Q: The target is a MarR family transcriptional regulator from Pseudomonas: MIDSPTYMNLRLSHVREFFMRNLRPALNRYNVTEQQWRVIHALSHHGPMEFSQLAHQCCIIKASFSSILVRMESAGYISRKKSSSDRRRIIIALKKPGADLFLQLSNDMAINQRELKESLGDDRWSSLLLLIDELDRLVLPLESIVPSDSHP
The starting minibinder has 67 residues: MDDSRRRLIIARIVNLMAALVGPGGEDGPEFRRRLRKALERRSDEEVRKIYRLLVEIVEILLELLSQ

Structure prediction before any mutation:
Amino acid sequence: MIDSPTYMNLRLSHVREFFMRNLRPALNRYNVTEQQWRVIHALSHHGPMEFSQLAHQCCIIKASFSSILVRMESAGYISRKKSSSDRRRIIIALKKPGADLFLQLSNDMAINQRELKESLGDDRWSSLLLLIDELDRLVLPLESIVPSDSHP
Amino acid sequence: MDDSRRRLIIARIVNLMAALVGPGGEDGPEFRRRLRKALERRSDEEVRKIYRLLVEIVEILLELLSQ
């Protein structure tokens, strides 16, 4: 039962580290931070977004967000342009190097996901994806807490 | 369900979600705050369903670690 505080905390930390073990090496290989990955992922799935909408989607505090985008723009991953209809609004879009990076990281992660699927078995993997999908529908609306759906 | 029970279930959901998918660093507290706020808007039935789904997900993931 996961309600046991001691057992749950220890086991959850192992589960989280198992997933971070796959994500962290991939991010390090491309010199990308977790925050930058969240931006690339959000833009890849939702397309161009206004600054505040993107910060919200990525769950990045506003104090940090402008500097993150400046660094990503300097690296060539994104563009920032004032909206033609409202010049107070800054529209963020993924550039080709950012789209290429998304594909490279996604491919590396999919290899690790395949290993997880094989370890868990097809039936339990399918059950897991369905439960995650249902959970996302319950929590997803305009107040999305978890950045975009990352399962295929 | 009474208010104490509801707050406890919401706290458990927030803790589980933060542990599994929460961002690190200074974004962590903001993630927890937004999730709690979103859950507080839900009905008792929705909160219980979210918690049950999350528990089932975690149980499947813990089976993976047992192998």
């Amino acid at each position: 039962m996961i309600d046991s505080p001691t057992y749950m905390n220890l086991r959850l930390s192992h589960v989280r580290e198992f997933f971070m073990r796959n994500l962290r090496p991939a991010l390090n290989r491309y010199n990308v931070t977790e925050q930058q990955w969240r931006v690339i992922h959000a833009l890849s799935h939702h397309g161009p977004m206004e600054f505040s909408q993107l910060a919200h989607q990525c769950c990045i505090i506003k104090a940090s967000f402008s500097s993150i985008l400046v660094r990503m723009e300097s690296a060539g991953y994104i563009s920032r342009k004032k909206s033609s209809s409202d010049r107070r609004r800054i529209i963020i879009a993924l550039k080709k190097p950012g789209a290429d990076l998304f594909l490279q990281l996604s491919n590396d992660m999919a290899i690790n996901q395949r290993e997880l699927k094989e370890s868990l078995g097809d039936d339990r993997w399918s059950s897991l994806l369905l439960l995650i999908d249902e959970l996302d529908r319950l929590v997803l609306p305009l107040e999305s807490i978890v950045p975009s759906d990352s399962h295929p | 369900m009474d208010d104490s029970r509801r707050r406890l279930i919401i706290a458990r959901i927030v803790n589980l979600m933060a542990a599994l998918v929460g961002p690190g660093g200074e974004d962590g507290p903001e993630f927890r705050r937004r999730l709690r706020k979103a859950l507080e808007r839900r009905s008792d039935e929705e909160v219980r369903k979210i918690y049950r789904l999350l528990v089932e997900i975690v149980e499947i993931l813990l089976e993976l670690l047992s192998q």
Where do they meet?

A: The binder's first helix lies near target Leu12, its second against target His56 to Ile61, and its third across helices bearing target Arg11 to Phe19 and Leu116 to Leu138. All structures and outcomes here are computed predictions, unconfirmed by experiment. Each step mutates the best binder so far, the parent sequence.

Q: Take leucine in place of Glu30, which grazes target Cys59 and Ile61, and glutamine in place of Arg34, which hydrogen-bonds to target His56. Is affinity expected to increase?

A: Yes, an increase is expected, and both mutations are kept. Leu30 rests against target Cys59, Ile60 and Ile61, while Gln34 retains a bond to the target backbone. Leucine probably suits this nonpolar loop, though either mutation could be responsible.

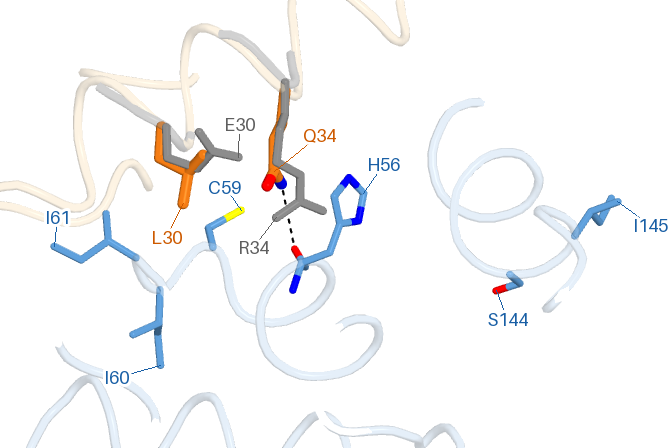
Leu30 and Gln34 (orange) replace the old side chains (gray) beside target His56 and Cys59 to Ile61 (blue). Throughout, dashed lines are the polar contacts of just the one model drawn; some don't hold up in repeat predictions, and the text doesn't count them.

Q: Consider aspartate in place of Glu26, valine in place of Ile60 and arginine in place of Leu65. The originals touch, respectively, target Ile61; Leu120 and Leu128; and Arg11, His14 and Val15. An upgrade?

A: No, a predicted downgrade, so the parent stands. Asp26 and Val60 keep their partners. Arg65 hydrogen-bonds to target His14 but leaves the other two, perhaps because positive charge is unwelcome there.

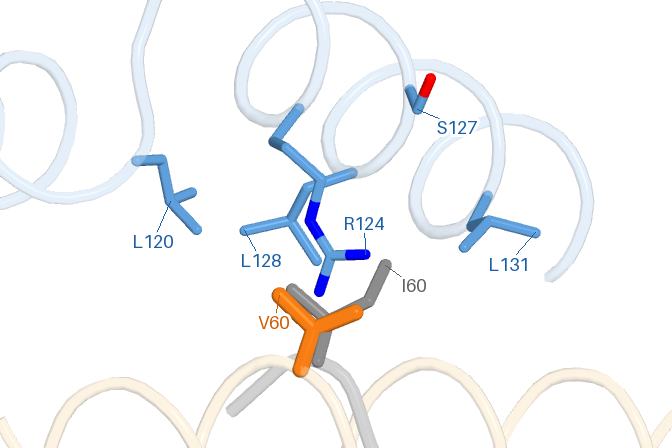
Valine in place of Ile60, near target Leu120 and Leu128.

Q: Now take leucine in place of Ala18, methionine in place of Leu53, glycine in place of Glu63 and phenylalanine in place of Leu64. Ala18 grazes target Arg16, Leu53 touches target Leu135, Glu63 pairs with target Arg124, and Leu64 meets target Leu116. Is my colleague right to expect poorer binding?

A: No, predicted binding is comparable, and the parent stays. The Glu63 salt bridge disappears, while Met53 adds target Leu138 and Phe64 reaches target Ser119. Gains and losses may cancel.

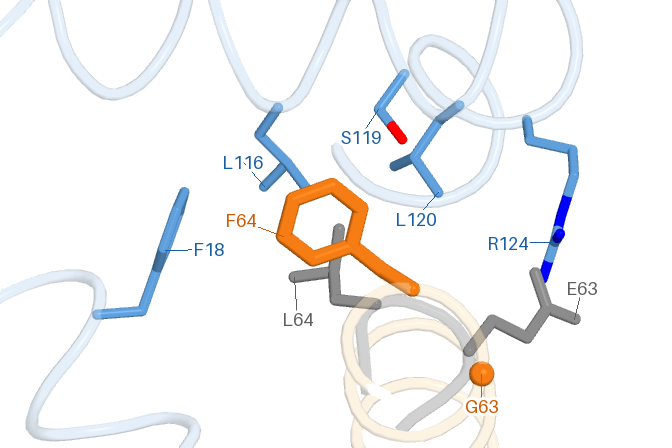
Phenylalanine in place of Leu64 and glycine in place of Glu63, near target Leu116 and Arg124.

Q: What about glutamate in place of Leu30, which covers target Cys59 to Ile61, and glutamine in place of Glu59, which lacks a steady partner? Improvement or liability?

A: A large predicted liability, and neither is kept. The binder cannot be placed reliably, so there are no contacts to interpret. Losing leucine's packing may matter, although the starting design docks with Glu30.

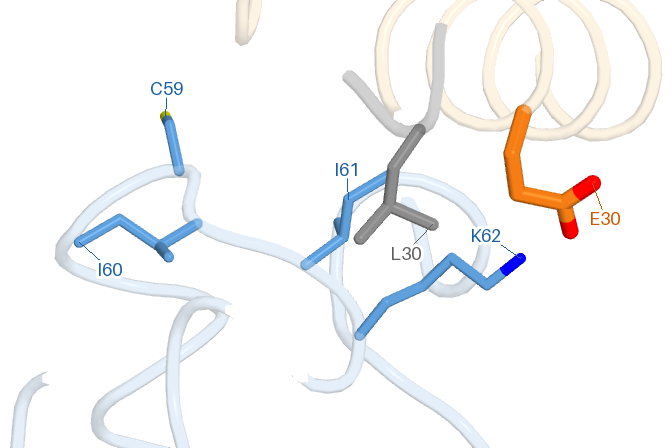
Glutamate in place of Leu30, beside target Cys59, Ile60 and Ile61.

Q: Take alanine in place of Leu16, valine in place of Ala38, lysine in place of Arg42 and glutamine in place of Glu56. The originals lie by target Met8, Leu142, Leu138 and Leu131, respectively. Should affinity rise?

A: Yes, a rise is expected, and all four carry forward. Lys42 preserves a hydrogen bond to the backbone of target Leu138, Gln56 stays on target Leu131, and Ala16 and Val38 make only glancing contact. The contacts leave the gain unexplained.

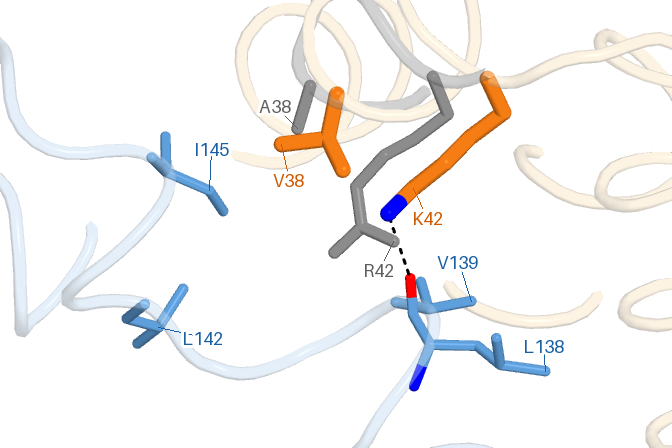
Lysine in place of Arg42 and valine in place of Ala38, near target Leu138 and Val139.

Q: Consider serine in place of Asn15, leucine in place of Gln34, glutamine in place of Ile57 and valine in place of Leu61. Asn15 grazes target Asn9, and Gln34 bonds to target His56. Ile57 sits among target Leu128, Leu131, Ile132 and Leu135, and Leu61 against target Val15, Phe19 and Leu128. An upgrade?

A: No, a steep predicted downgrade, leaving the parent unchanged. No dependable binding arrangement emerges. Polar glutamine in a hydrophobic patch is a plausible cause, but it is not isolated.

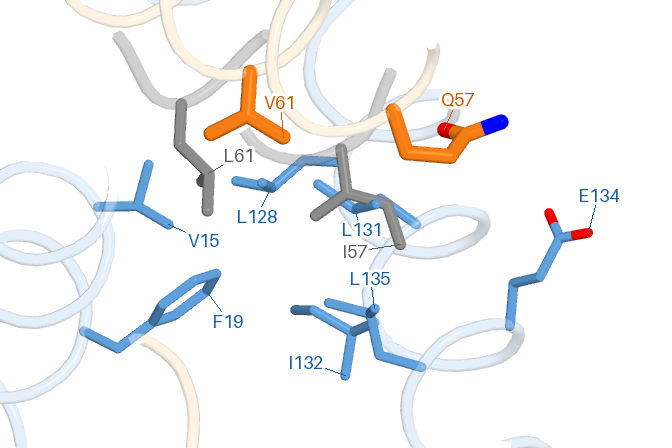
Glutamine in place of Ile57 and valine in place of Leu61, near target Phe19, Leu128 and Ile132.

Q: Now tyrosine in place of Lys49, alanine in place of Val58 and aspartate in place of Ser66. Lys49 salt-bridges target Glu134, Val58 touches target Leu12, and Ser66 has no lasting contact. My colleague expects weaker binding. Do you?

A: No, predicted binding is stronger, and this becomes the parent. Tyr49 hydrogen-bonds to target Glu134 and lies against target Leu138, Ala58 keeps its partner, and Asp66 salt-bridges target Arg11. That new charge pair may contribute.

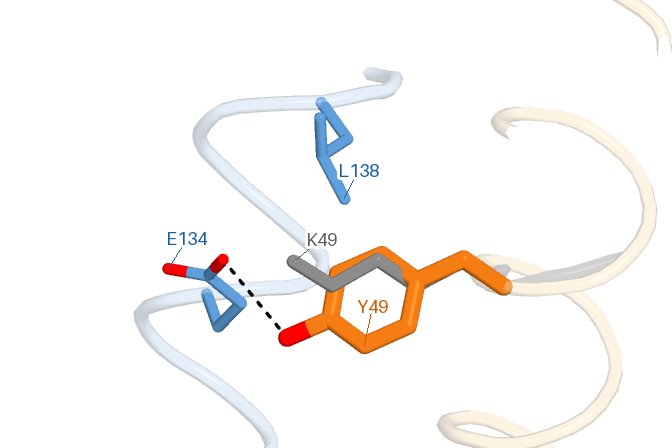
Tyrosine in place of Lys49, beside target Glu134 and Leu138.

Q: Take leucine in place of Ala16, methionine in place of Ala58 and isoleucine in place of Leu61. Both alanines lie by target Leu12, and Leu61 meets target Val15, Phe19 and Leu128. Does this help, or is it a liability?

A: It's a predicted liability and is dropped. Leu16 and Met58 contact target Leu12, and Ile61 adds target Phe18, so the added packing brings no benefit. Bulk or altered branching might fit less comfortably.

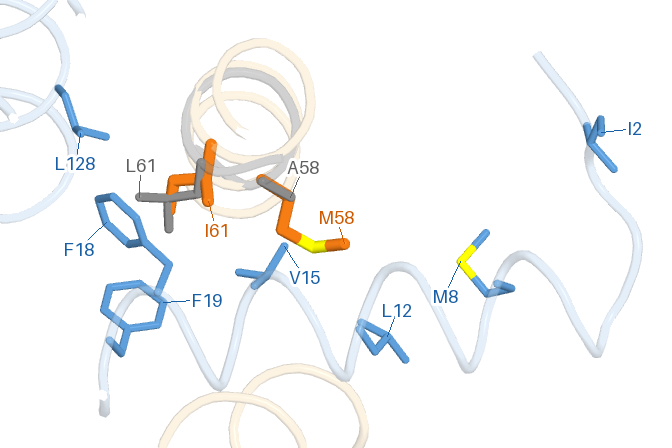
Isoleucine in place of Leu61 and methionine in place of Ala58, near target Leu12, Val15 and Phe19.

Q: Consider arginine in place of Pro23, valine in place of Ile60 and isoleucine in place of Leu65. Pro23 skims target Arg38; Ile60 touches target Leu120, Ser127 and Leu128; Leu65 meets target Arg11, His14 and Val15. Is higher affinity expected?

A: No, a decrease is expected, so the parent remains. Arg23 approaches target Arg38, suggesting repulsion. Val60 loses target Ser127, and Ile65 touches target Val15 and Phe18.

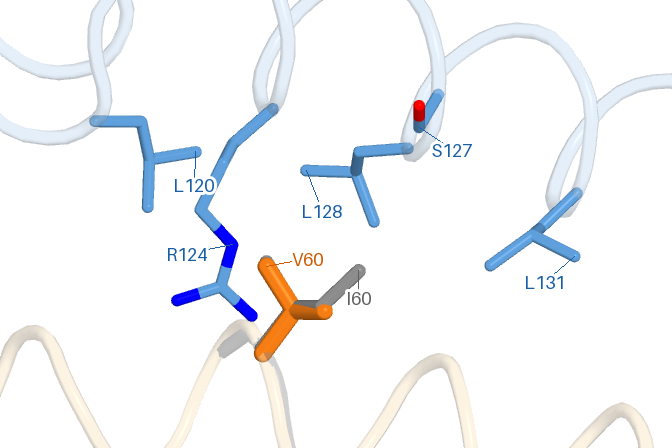
Valine in place of Ile60, near target Leu120, Ser127 and Leu128.

Q: Now alanine in place of Leu20, leucine in place of Glu26, glutamate in place of Gln34 and alanine in place of Ile60. Their respective partners include target Val15, Ile61, His56 and Leu120. An upgrade?

A: No, a large predicted downgrade, and none is kept. All four contacts fade or vanish, and binder Asp27 loses its bonds to target Gln35 and Arg38. The alanines are probably too short to cover their hydrophobic patches.

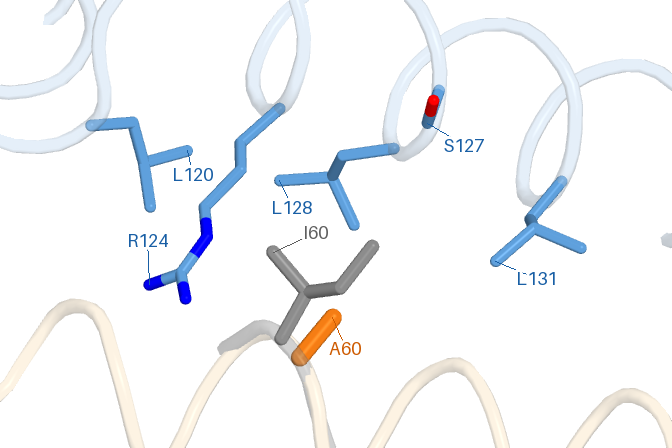
Alanine in place of Ile60, near target Leu120 and Leu128.

Q: Take phenylalanine in place of Tyr49, threonine in place of Leu62, lysine in place of Leu64 and threonine in place of Asp66. Tyr49 bonds to target Glu134, Leu62 and Asp66 engage target Arg11, and Leu64 touches target Leu116 and Leu120. Is binding poorer, as my colleague thinks?

A: Yes, the prediction agrees, and the parent holds. Phe49 cannot make the hydrogen bond, Thr66 cannot make the salt bridge, and Lys64 leaves the target leucines. Any of these losses could matter.

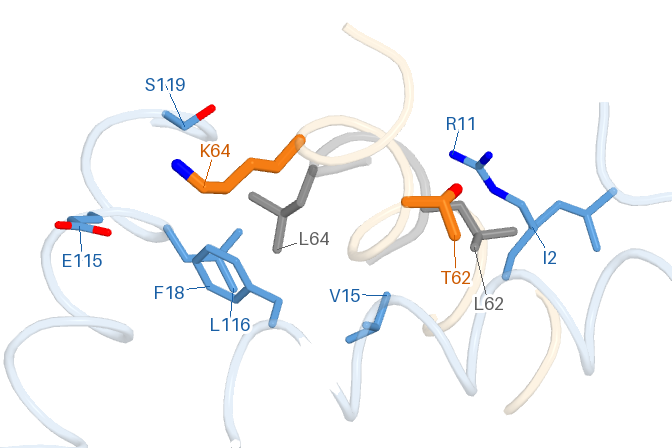
Lysine in place of Leu64 and threonine in place of Leu62, near target Arg11, Leu116 and Ser119.

Q: What of phenylalanine in place of Leu35, which brushes target Val139, and glutamate in place of Asp66, which pairs with target Arg11? Improvement or liability?

A: A major predicted liability, so both are discarded. Phe35 presses on target Val139, the binder shifts, and Glu66 finds no steady partner. The ring may displace the binder, or the longer acid may miss its salt bridge.

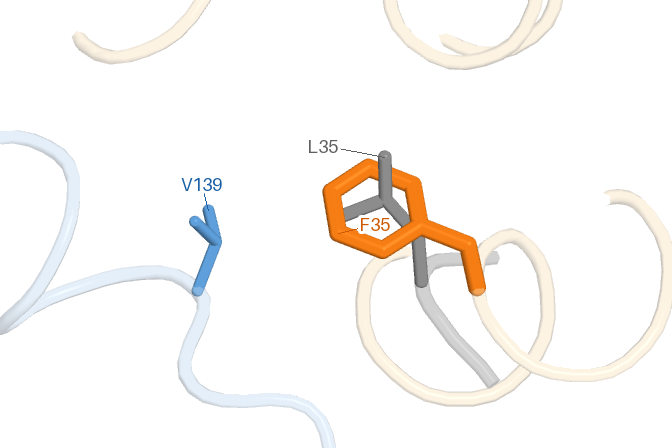
Phenylalanine in place of Leu35, beside target Val139.

Q: Consider alanine in place of Val21, valine in place of Leu54 and isoleucine in place of Leu62. The first two graze target Arg16 and Leu135, respectively, and Leu62 touches target Arg11. Should affinity increase?

A: Yes, an increase is expected, and all three join the parent. Ala21 stays peripheral, Val54 settles against target Leu135, Ile62 keeps its partner, and binder Leu65 gains target Phe18. A snugger fit may explain it.

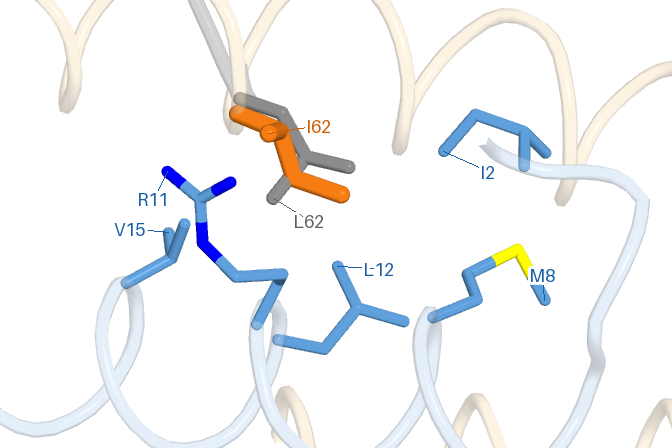
Isoleucine in place of Leu62, near target Arg11 and Leu12.

Q: Take isoleucine in place of Val55, which skims target Met8, and asparagine in place of Gln67, which skims target Ser119. An upgrade?

A: More of a sidegrade in the prediction, so the parent stays. Ile55 contacts target Met8 more fully, while Asn67 has no regular partner. These edge contacts may count for little.

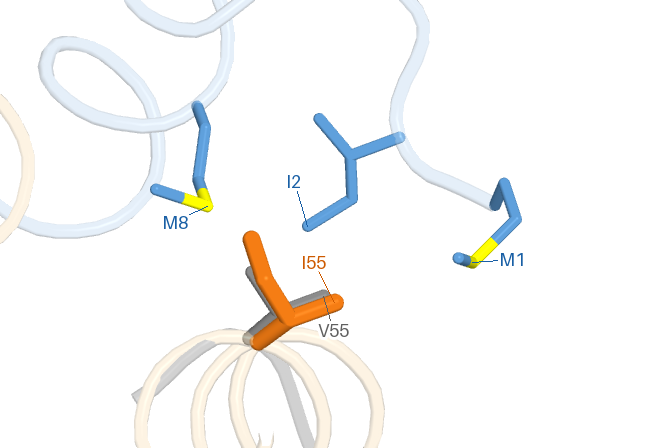
Isoleucine in place of Val55, near target Met8.

Q: Now tyrosine in place of Phe31, glutamate in place of Gln34 and glutamate in place of Leu35. Phe31 touches target Cys59 and Leu140, Gln34 bonds to target His56, and Leu35 now meets target Val139 and Leu140. My colleague suspects weaker binding. Your opinion?

A: Yes, predicted binding is far weaker, and nothing carries forward. Tyr31 and Glu35 lose target Leu140, Glu34 leaves target His56, and binder Asp27 loses its salt bridge. Added polarity probably suits this largely nonpolar surface poorly.

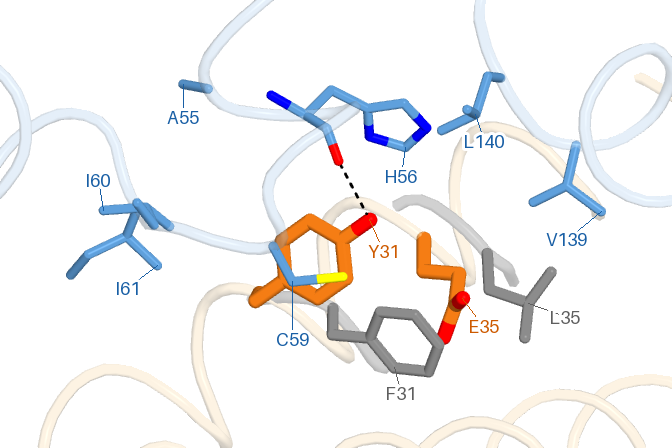
Tyrosine in place of Phe31 and glutamate in place of Leu35, near target Cys59, Val139 and Leu140.

Q: Consider tyrosine in place of Asn15, serine in place of Leu20, isoleucine in place of Asp27 and methionine in place of Asp66. Asn15 grazes target Asn9, Leu20 covers target Leu12 and Val15, Asp27 bonds to target Gln35, Arg38 and the Ile61 backbone, and Asp66 pairs with target Arg11. Improvement or liability?

A: A severe predicted liability, so the parent is retained. Tyr15 leans on target Asn9, but Ser20 leaves its hydrophobic patch and both aspartates' salt bridges disappear. Those losses probably outweigh the new packing.

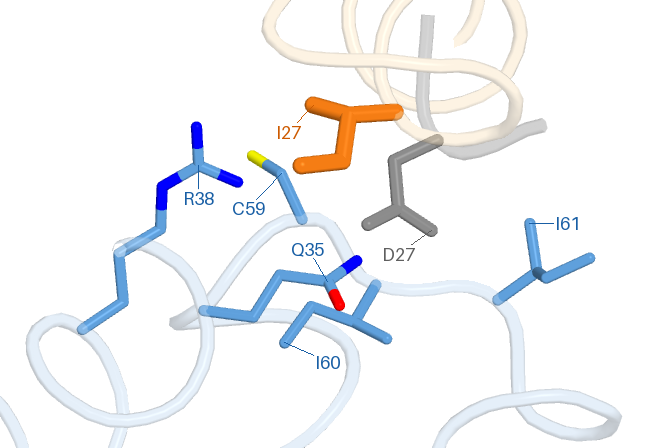
Isoleucine in place of Asp27, near target Gln35, Arg38 and Ile61.

Q: Which design is best overall?

A: The parent sequence that accumulates steps one, five, seven and thirteen, predicted to bind far better than the start: MDDSRRRLIIARIVNAMAALAGPGGEDGPLFRRQLRKVLERKSDEEVRYIYRLVVQIAEILIELLDQ

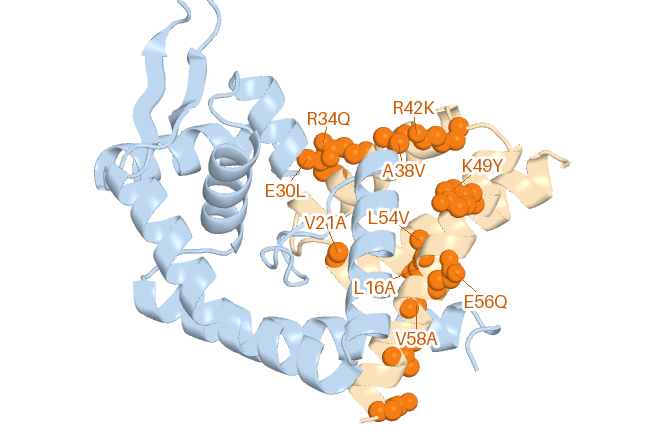
The final complex, with the target pale blue, the binder pale orange and side chains changed from the start as orange spheres.

Q: What does this target want from a binder?

A: The predictions favor a hydrophobic face, with binder Leu20, Ile57, Ile60, Leu61, Leu64 and Leu65 against the target's helices, and binder Leu30, Phe31 and Leu35 against the loops around target Cys59 and Leu140. Around these, they favor matched polar partners: Asp27 for target Arg38, Asp66 for target Arg11, Gln34 for target His56 and Tyr49 for target Glu134.

They disfavor designs that shrink those hydrophobic side chains or make them polar, remove either aspartate, or put positive charge beside target Arg38. Extra bulk offers no dependable gain. Because the mutations come in groups, each single-position preference remains an inference.